The binder in this run covered the N-terminal end of a viral HNH endonuclease, a surface made up of the start of the chain, a helix, the loop that follows it and nearby strands. The binder was a 67-residue minibinder with three helices. All structures and binding effects described here were predicted by computation, and none was measured in a laboratory.

Target sequence: MTPLELRTLNRYKLHPKDKRMCSSCGVIFKGISDNFHIKKKTKSGISWNVNCKNCANKINRVRTAKNRKNPKLFIKSKLTSYKYRAQECGVPFDLDSDYLIELFESQGGFCFYTGDEISFENISDCGTTPHHLTPSVDRVDPKLGYTKGNVVWCAYYVNRMKNDFNLDCFIKTCKLIGRRFKDE

Starting design: PPLTPEEKRQLRQMLEAIFRRARENPGDETARAIREYVRDFIGDIPPDASDQEIIDAFMRKVDEEHA

Structure prediction before any mutation:
Amino acid sequence: MTPLELRTLNRYKLHPKDKRMCSSCGVIFKGISDNFHIKKKTKSGISWNVNCKNCANKINRVRTAKNRKNPKLFIKSKLTSYKYRAQECGVPFDLDSDYLIELFESQGGFCFYTGDEISFENISDCGTTPHHLTPSVDRVDPKLGYTKGNVVWCAYYVNRMKNDFNLDCFIKTCKLIGRRFKDE
Amino acid sequence: PPLTPEEKRQLRQMLEAIFRRARENPGDETARAIREYVRDFIGDIPPDASDQEIIDAFMRKVDEEHA
């Protein structure tokens, strides 16, 4: 039996009131809300995802990994920009795509400074303000340039906050701000 | 919205193939599960209904729910 046969019943909303068959694995579940995500809420009722939670999570995990496997184009474009900035500032540049890809993977896709998840799917259209969780490369010590061992991946908004400050200055400033506005 | 005549023909042909699989291959748990799922969708159908009677009742209920 092909996957198409399993999906046809769900596509036409031809399912029992108290049961739902997963279009991916074919398992029939009695507890719909326990086993399926809501797709859409309407006044006439709830539309449920066609895949059970387990299968939907697997599909989403693969999709997320695929999106991360295509950061090459973004990184290649950014390397051109970083090289130009290094020339303007008179600082060293020795980065390449393999290094930045490996660095991103070693950080697990999280901002070095805040632990925010950063994703290449946050990349916005040209000419618009970048999403605050767009991946950005930061020079830990601006004077050492865009060099291996001196760069980290971080969230765009954090990179904007740090600007050209060295790390110790940036951290000290964030601590002072945090203390000033500490809840009593 | 109603299903088109072509969509209904394709749906009937699919069900006929699945029910034939369930008859011809008793170990095909997927085909049997789909037949039971179709019976549950219909609701009130005699336990001794033939495969053709089940399919006909299903198609009538599809027309009612998508009218």

Each trial mutated the working design, meaning the best one so far, and was compared with it. The starting design could not be placed on the target with confidence.

## Trial 1: Thr30Ser

With Thr30Ser, in the binder's second helix, predicted binding was stronger. Serine keeps threonine's hydroxyl but lacks its methyl branch. The complex could now be modelled with confidence, yet Ser30 made no consistent contact with the target, so the contacts did not explain the gain. The mutation was carried forward.

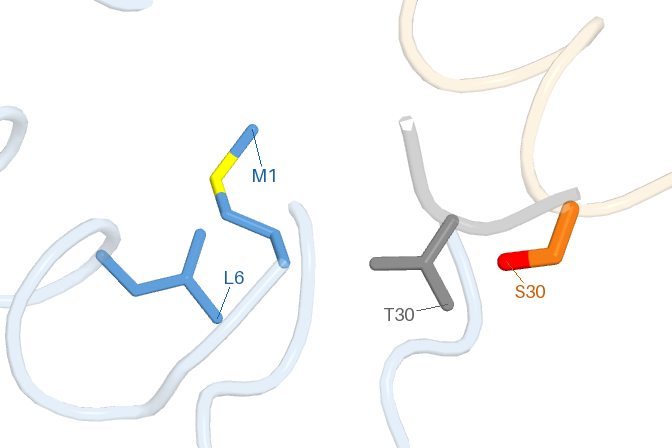
Binder Thr30Ser near target Met1 and Leu6, with the old side chain in gray, the new one in orange and target residues in blue. The close-ups each come from a single predicted structure, whose polar contacts are dashed; only those that persist from model to model count as bonds in the text.

## Trial 2: Met14Lys

Met14Lys, in the first helix, made predicted binding much weaker. The binder's methionine had rested against target Glu5, Thr8 and Leu9, and with lysine no reliable binding position was found. Although lysine could in principle pair with Glu5, burying a charge against the target helix probably cost more than it returned.

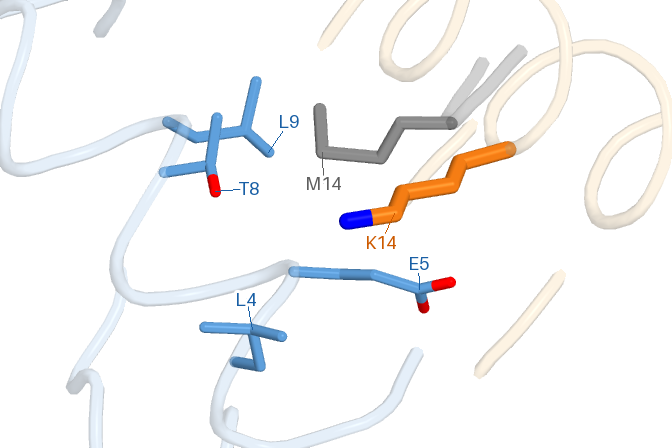
Binder Met14Lys with target Leu4, Glu5, Thr8 and Leu9.

## Trial 3: Phe41Leu

Phe41Leu was far inferior by the score. From the binder's second helix, Phe41 had lain against Leu14 and His15 in the target's loop, and the leucine variant could not be docked with confidence. Leucine is also hydrophobic, so the loss suggested that the size or flat face of the ring mattered.

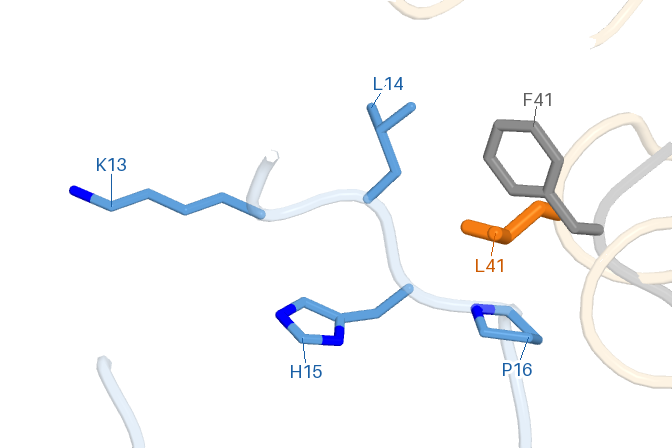
Binder Phe41Leu with target Lys13, Leu14, His15 and Pro16.

## Trial 4: Met14Ile

Predicted binding was much weaker with Met14Ile. The packing against target Glu5, Thr8 and Leu9 gave way to an uncertain complex, as it had with lysine. Isoleucine carries no charge, but it is shorter than methionine and branches near the backbone. The site therefore seemed to need a slender, flexible side chain as well as a nonpolar one.

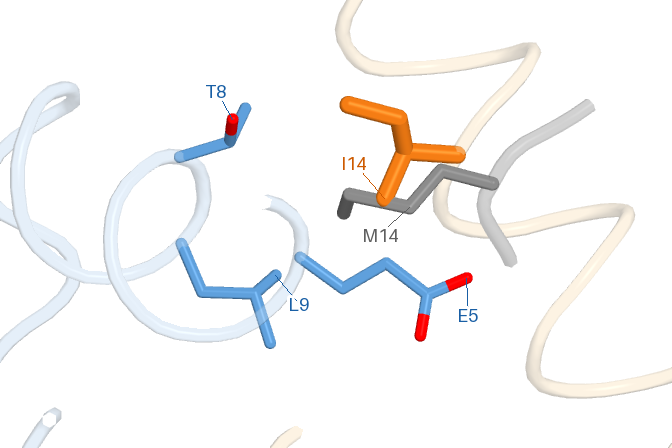
Binder Met14Ile with target Glu5, Thr8 and Leu9.

## Trial 5: Ile34Leu

Ile34Leu, in the second helix, was superior by the score and entered the working design. Both side chains packed against target Met1. Elsewhere, binder Met14 lost touch with target Leu9, and binder Ile18 with target Met1, so added contacts did not account for the result. Leucine generally suits a helix better than isoleucine does, which may have helped.

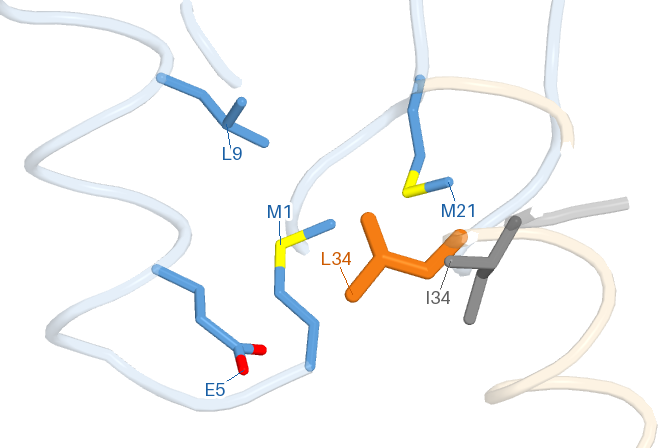
Binder Ile34Leu with target Met1, Glu5, Leu9 and Met21.

## Trial 6: Tyr37Arg

Tyr37Arg gave much weaker predicted binding. Tyr37, in the binder's second helix, had packed against target His15, Pro16, Lys19, Arg20, Met21 and Ile28, with hydrogen bonds to His15 and the backbone of Met21. With arginine, the binder's placement became unreliable. Arginine can donate hydrogen bonds, but it lacks the ring, and its positive charge was probably unwelcome beside the target's Lys19 and Arg20.

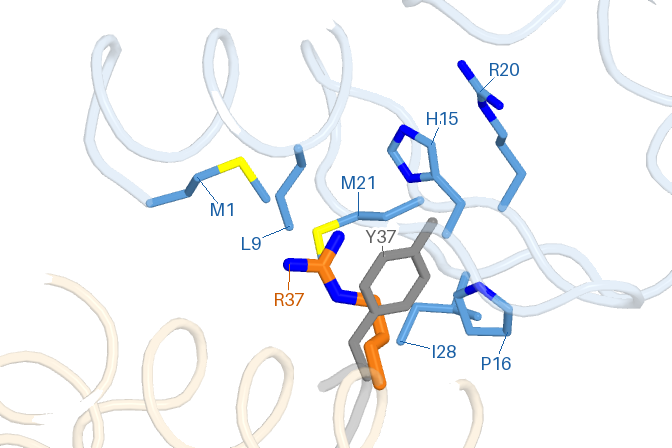
Binder Tyr37Arg, overlaid on the earlier design's pose, with target Met1, Leu9, His15, Pro16, Arg20, Met21 and Ile28.

## Trial 7: Gln13Asn

Gln13Asn left predicted binding essentially unchanged. Neither amide side chain at this position in the binder's first helix made a lasting contact with the target, so shortening it had little to disturb. The working design kept glutamine.

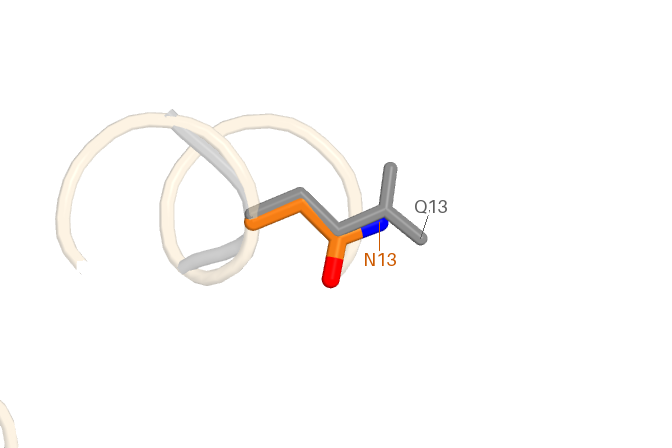
Binder Gln13Asn, with no target residue near enough to be drawn.

## Trial 8: His66Gln

By the score, His66Gln was about level with the working design. His66, at the end of the binder's third helix, had touched target Tyr12 and hydrogen-bonded to its backbone, whereas glutamine made no regular contact. Meanwhile binder Met14 regained target Leu9, and binder Leu34 reached target Met21. Either the histidine contributed little or these gains offset its loss, and it stayed in the design.

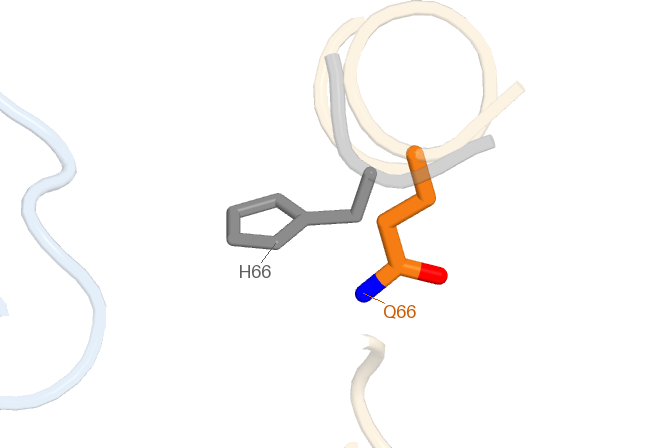
Binder His66Gln, with the old binder overlaid on the new pose and no target residue near enough to be drawn.

## Trial 9: Val62Ile

Predicted binding became much weaker with Val62Ile, in the third helix. The valine had only grazed target Leu14, yet adding a single carbon left no trustworthy model of the complex. So light a contact did not explain the size of the loss. The larger side chain may have crowded Leu14 or the binder's own helices.

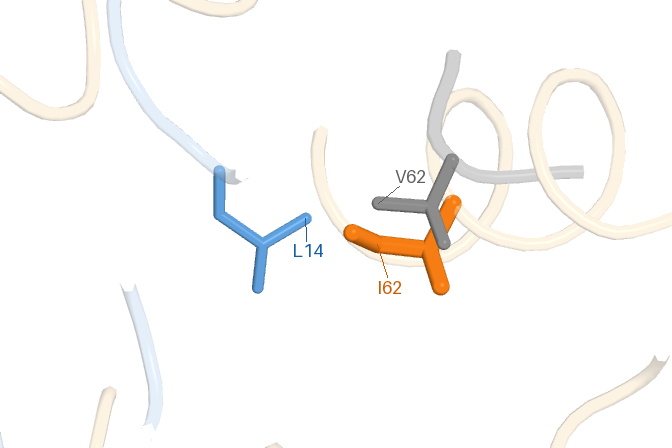
Binder Val62Ile with target Leu14.

## Trial 10: Glu7Trp

The Glu7Trp variant was far inferior by the score. Glu7, in the binder's first helix, had lain against target Tyr12 and formed a hydrogen bond with it. With tryptophan, the binder had no dependable position on the target. The bulky ring cannot accept a hydrogen bond as a carboxylate does, and it may also have been too large for the space.

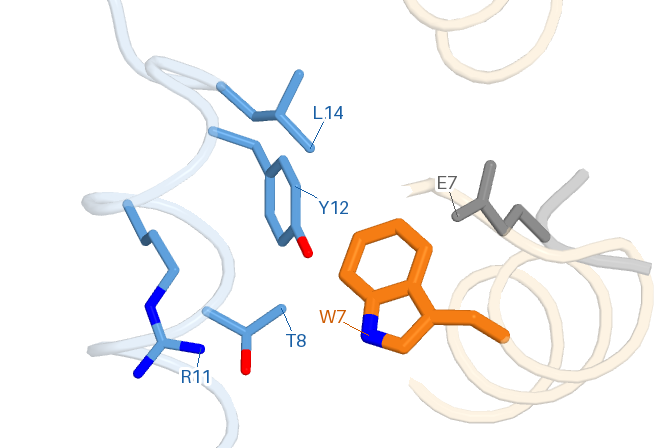
Binder Glu7Trp with target Thr8, Arg11, Tyr12 and Leu14.

## Trial 11: Pro1Gly, Ala33Ile and Leu34Ala

Together, Pro1Gly, Ala33Ile and Leu34Ala made predicted binding much stronger, and all three were carried forward. Binder position 1, at the tip of the chain, stayed clear of the target. In the second helix, Ala33 had brushed target Ile28, and Ile33 brushed both Ile28 and Met21. Ala34 still packed against target Met1, as leucine had, and binder Met14 recovered its contact with target Leu9.

Moving bulk from position 34 to position 33 may have let the helix settle more closely, but the gain could not be assigned to any one mutation.

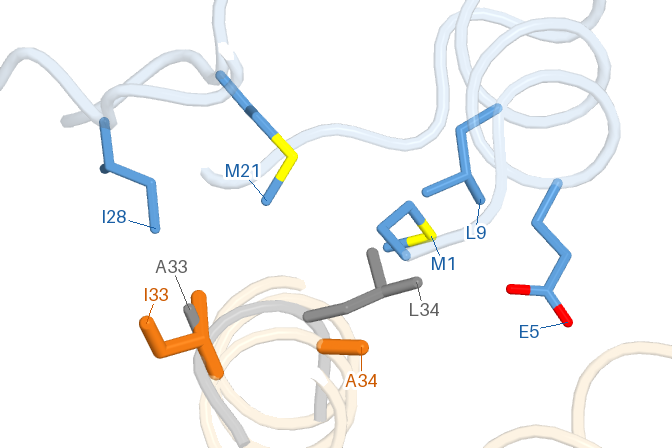
Binder Leu34Ala and Ala33Ile with target Met1, Glu5, Leu9, Met21 and Ile28.

## Trial 12: Tyr37Arg

Tried on the updated working design, Tyr37Arg again gave much weaker predicted binding. Here the binder's tyrosine had packed against target Leu9, His15, Pro16, Arg20, Met21 and Ile28, with the same hydrogen bonds as before. The arginine variant once more could not be placed reliably, which suggested that the changes nearby had not eased the dependence on tyrosine.

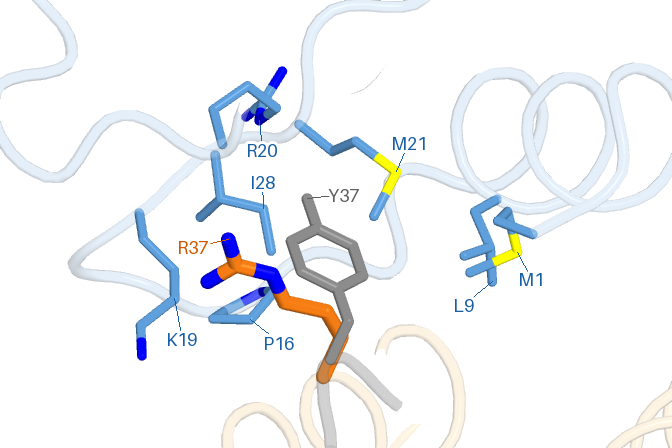
Binder Tyr37Arg, overlaid on the earlier design's pose, with target Met1, Leu9, Pro16, Lys19, Arg20, Met21 and Ile28.

## Trial 13: Phe41Tyr

Phe41Tyr made no appreciable difference to predicted binding. Tyrosine packed against target Leu14 and His15 just as phenylalanine had, and binder Glu7 gained a salt bridge with target Arg11. Set beside the leucine result, this suggested that the ring was what counted and that an added hydroxyl was tolerated. Phenylalanine was retained.

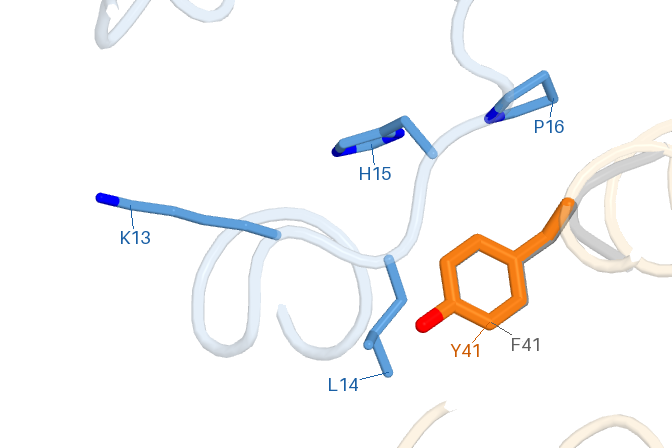
Binder Phe41Tyr with target Lys13, Leu14, His15 and Pro16.

## Trial 14: Glu7Gly, Arg21Ala and Tyr37Leu

The combination of Glu7Gly, Arg21Ala and Tyr37Leu was far inferior by the score. It removed the side chains behind binder Glu7's hydrogen bond to target Tyr12, binder Arg21's salt bridge with target Glu5, and binder Tyr37's hydrogen bonds and broad packing. No convincing complex remained. Any of these losses could have mattered, and the trial did not separate them.

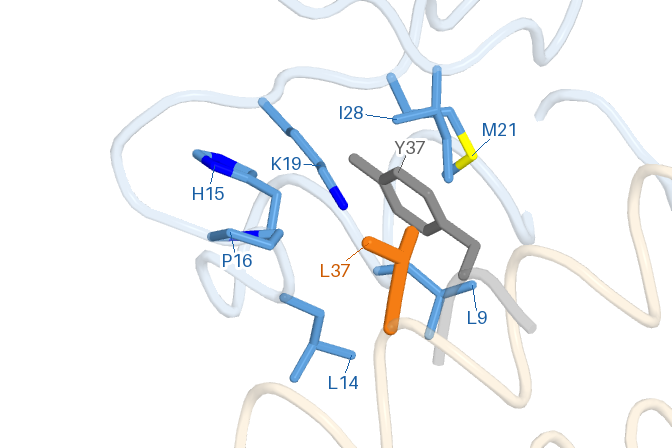
Binder Tyr37Leu with target Leu9, Leu14, His15, Pro16, Lys19, Met21 and Ile28.

## Trial 15: Phe41Met

With Phe41Met, predicted binding was much weaker. The binder still docked, but methionine packed against target Leu9, Leu14 and Pro16, where the ring had met Leu14 and His15. Binder Glu7 lost its hydrogen bond and packing with target Tyr12, and binder Leu11 shifted from target Leu14 to Tyr12. Binder Ile33 and Tyr37 gained packing on target Ile28 and Leu6, respectively, but this did not compensate. Given the leucine and tyrosine results, an aromatic ring seemed necessary to hold the interface in its preferred arrangement.

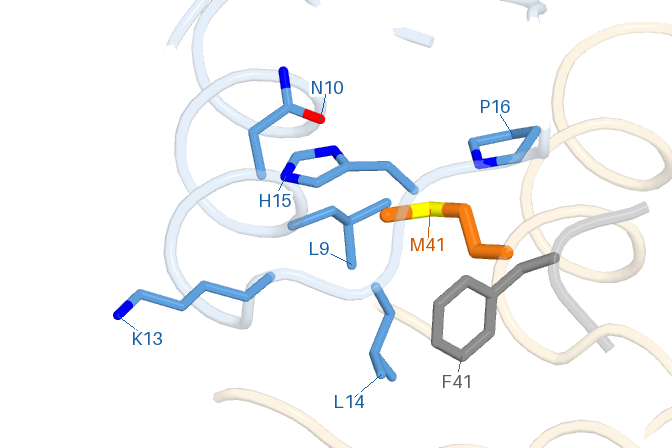
Binder Phe41Met with target Leu9, Asn10, Lys13, Leu14, His15 and Pro16.

## Trial 16: Ile33Gln

Ile33Gln was neither superior nor inferior by the score, and isoleucine stayed. The binder's isoleucine had lightly touched target Met21 and Ile28, while glutamine skimmed only Ile28. Since a polar residue served about equally well, hydrophobic packing at position 33 was probably not the main source of the gain in trial 11.

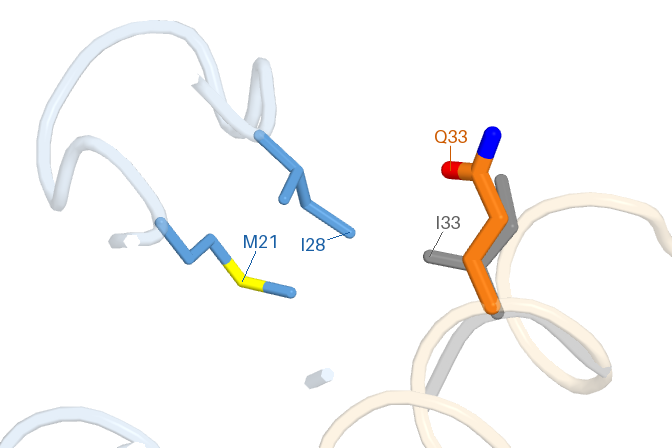
Binder Ile33Gln with target Met21 and Ile28.

## Trial 17: Arg21Ser, Tyr37Arg and Ile54Val

Predicted binding was much weaker when Arg21Ser, Tyr37Arg and Ile54Val were combined, and the binder's position became uncertain. Binder Arg21 had paired with target Glu5, and binder Tyr37 had bridged the target's helix, loop and strands. Ile54, in the third helix, had made no persistent target contact. Tyr37Arg alone had already caused a large loss, so the trial said little about the other two mutations.

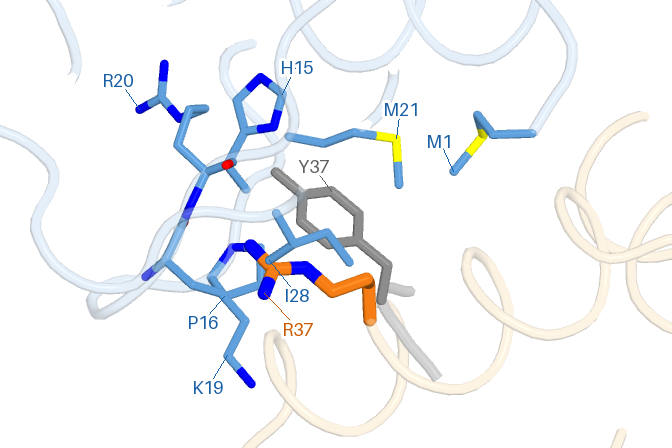
Binder Tyr37Arg, overlaid on the earlier design's pose, with target Met1, His15, Pro16, Lys19, Arg20, Met21 and Ile28.

## Trial 18: Arg21Asn

On its own, Arg21Asn was far inferior by the score. Arginine had reached from the binder's first helix to form a salt bridge with target Glu5, while the shorter, neutral asparagine made no stable contact. Binder Tyr37 also lost its hydrogen bond to target His15. The charge pair may thus have helped to position the rest of the interface.

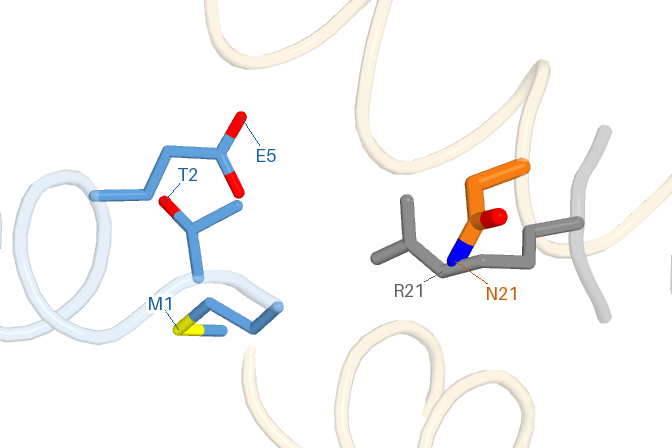
Binder Arg21Asn with target Met1, Thr2 and Glu5.

## The final design

The best design came from trial 11 and differed from the start by Pro1Gly, Thr30Ser, Ile34Ala and Ala33Ile. Its predicted binding was much stronger than the starting design's, and its interface was modelled with confidence.

Final design: GPLTPEEKRQLRQMLEAIFRRARENPGDESARIAREYVRDFIGDIPPDASDQEIIDAFMRKVDEEHA

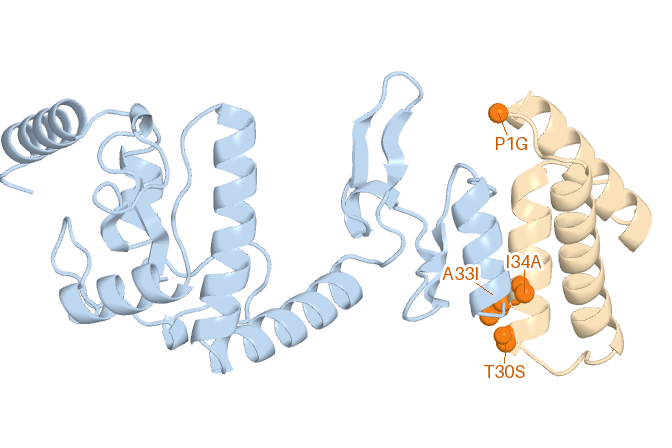
The whole final complex, with the target in pale blue, the binder in pale orange and side chains that differ from the start as orange spheres.

## What this target wants from a binder

The predictions favored two aromatic residues on the binder's second helix. Tyrosine at position 37 made the broadest contact, spanning target Leu9, His15, Pro16, Arg20, Met21 and Ile28 and hydrogen-bonding to His15 and the Met21 backbone. Position 41 did best with phenylalanine or tyrosine against target Leu14 and His15.

On the first helix, they favored a flexible, nonpolar methionine at position 14 against the target helix, arginine at 21 to pair with target Glu5, and glutamate at 7 to hydrogen-bond with target Tyr12.

Near target Met1, the best design had small residues: Ser30 hydrogen-bonded to its backbone and Ala34 packed against it, though alanine was never tested alone. Binder Leu11, Phe58 and Val62 gathered around target Leu14, and binder Asp40 formed a salt bridge with target Lys19. Of these four, only Val62 was varied. Binder positions 13, 33 and 66 tolerated the polar replacements tried.

The predictions argued against arginine at 37, an aliphatic residue in place of the ring at 41, charge or early branching at 14, a short neutral residue at 21, and added bulk at 7 or 62.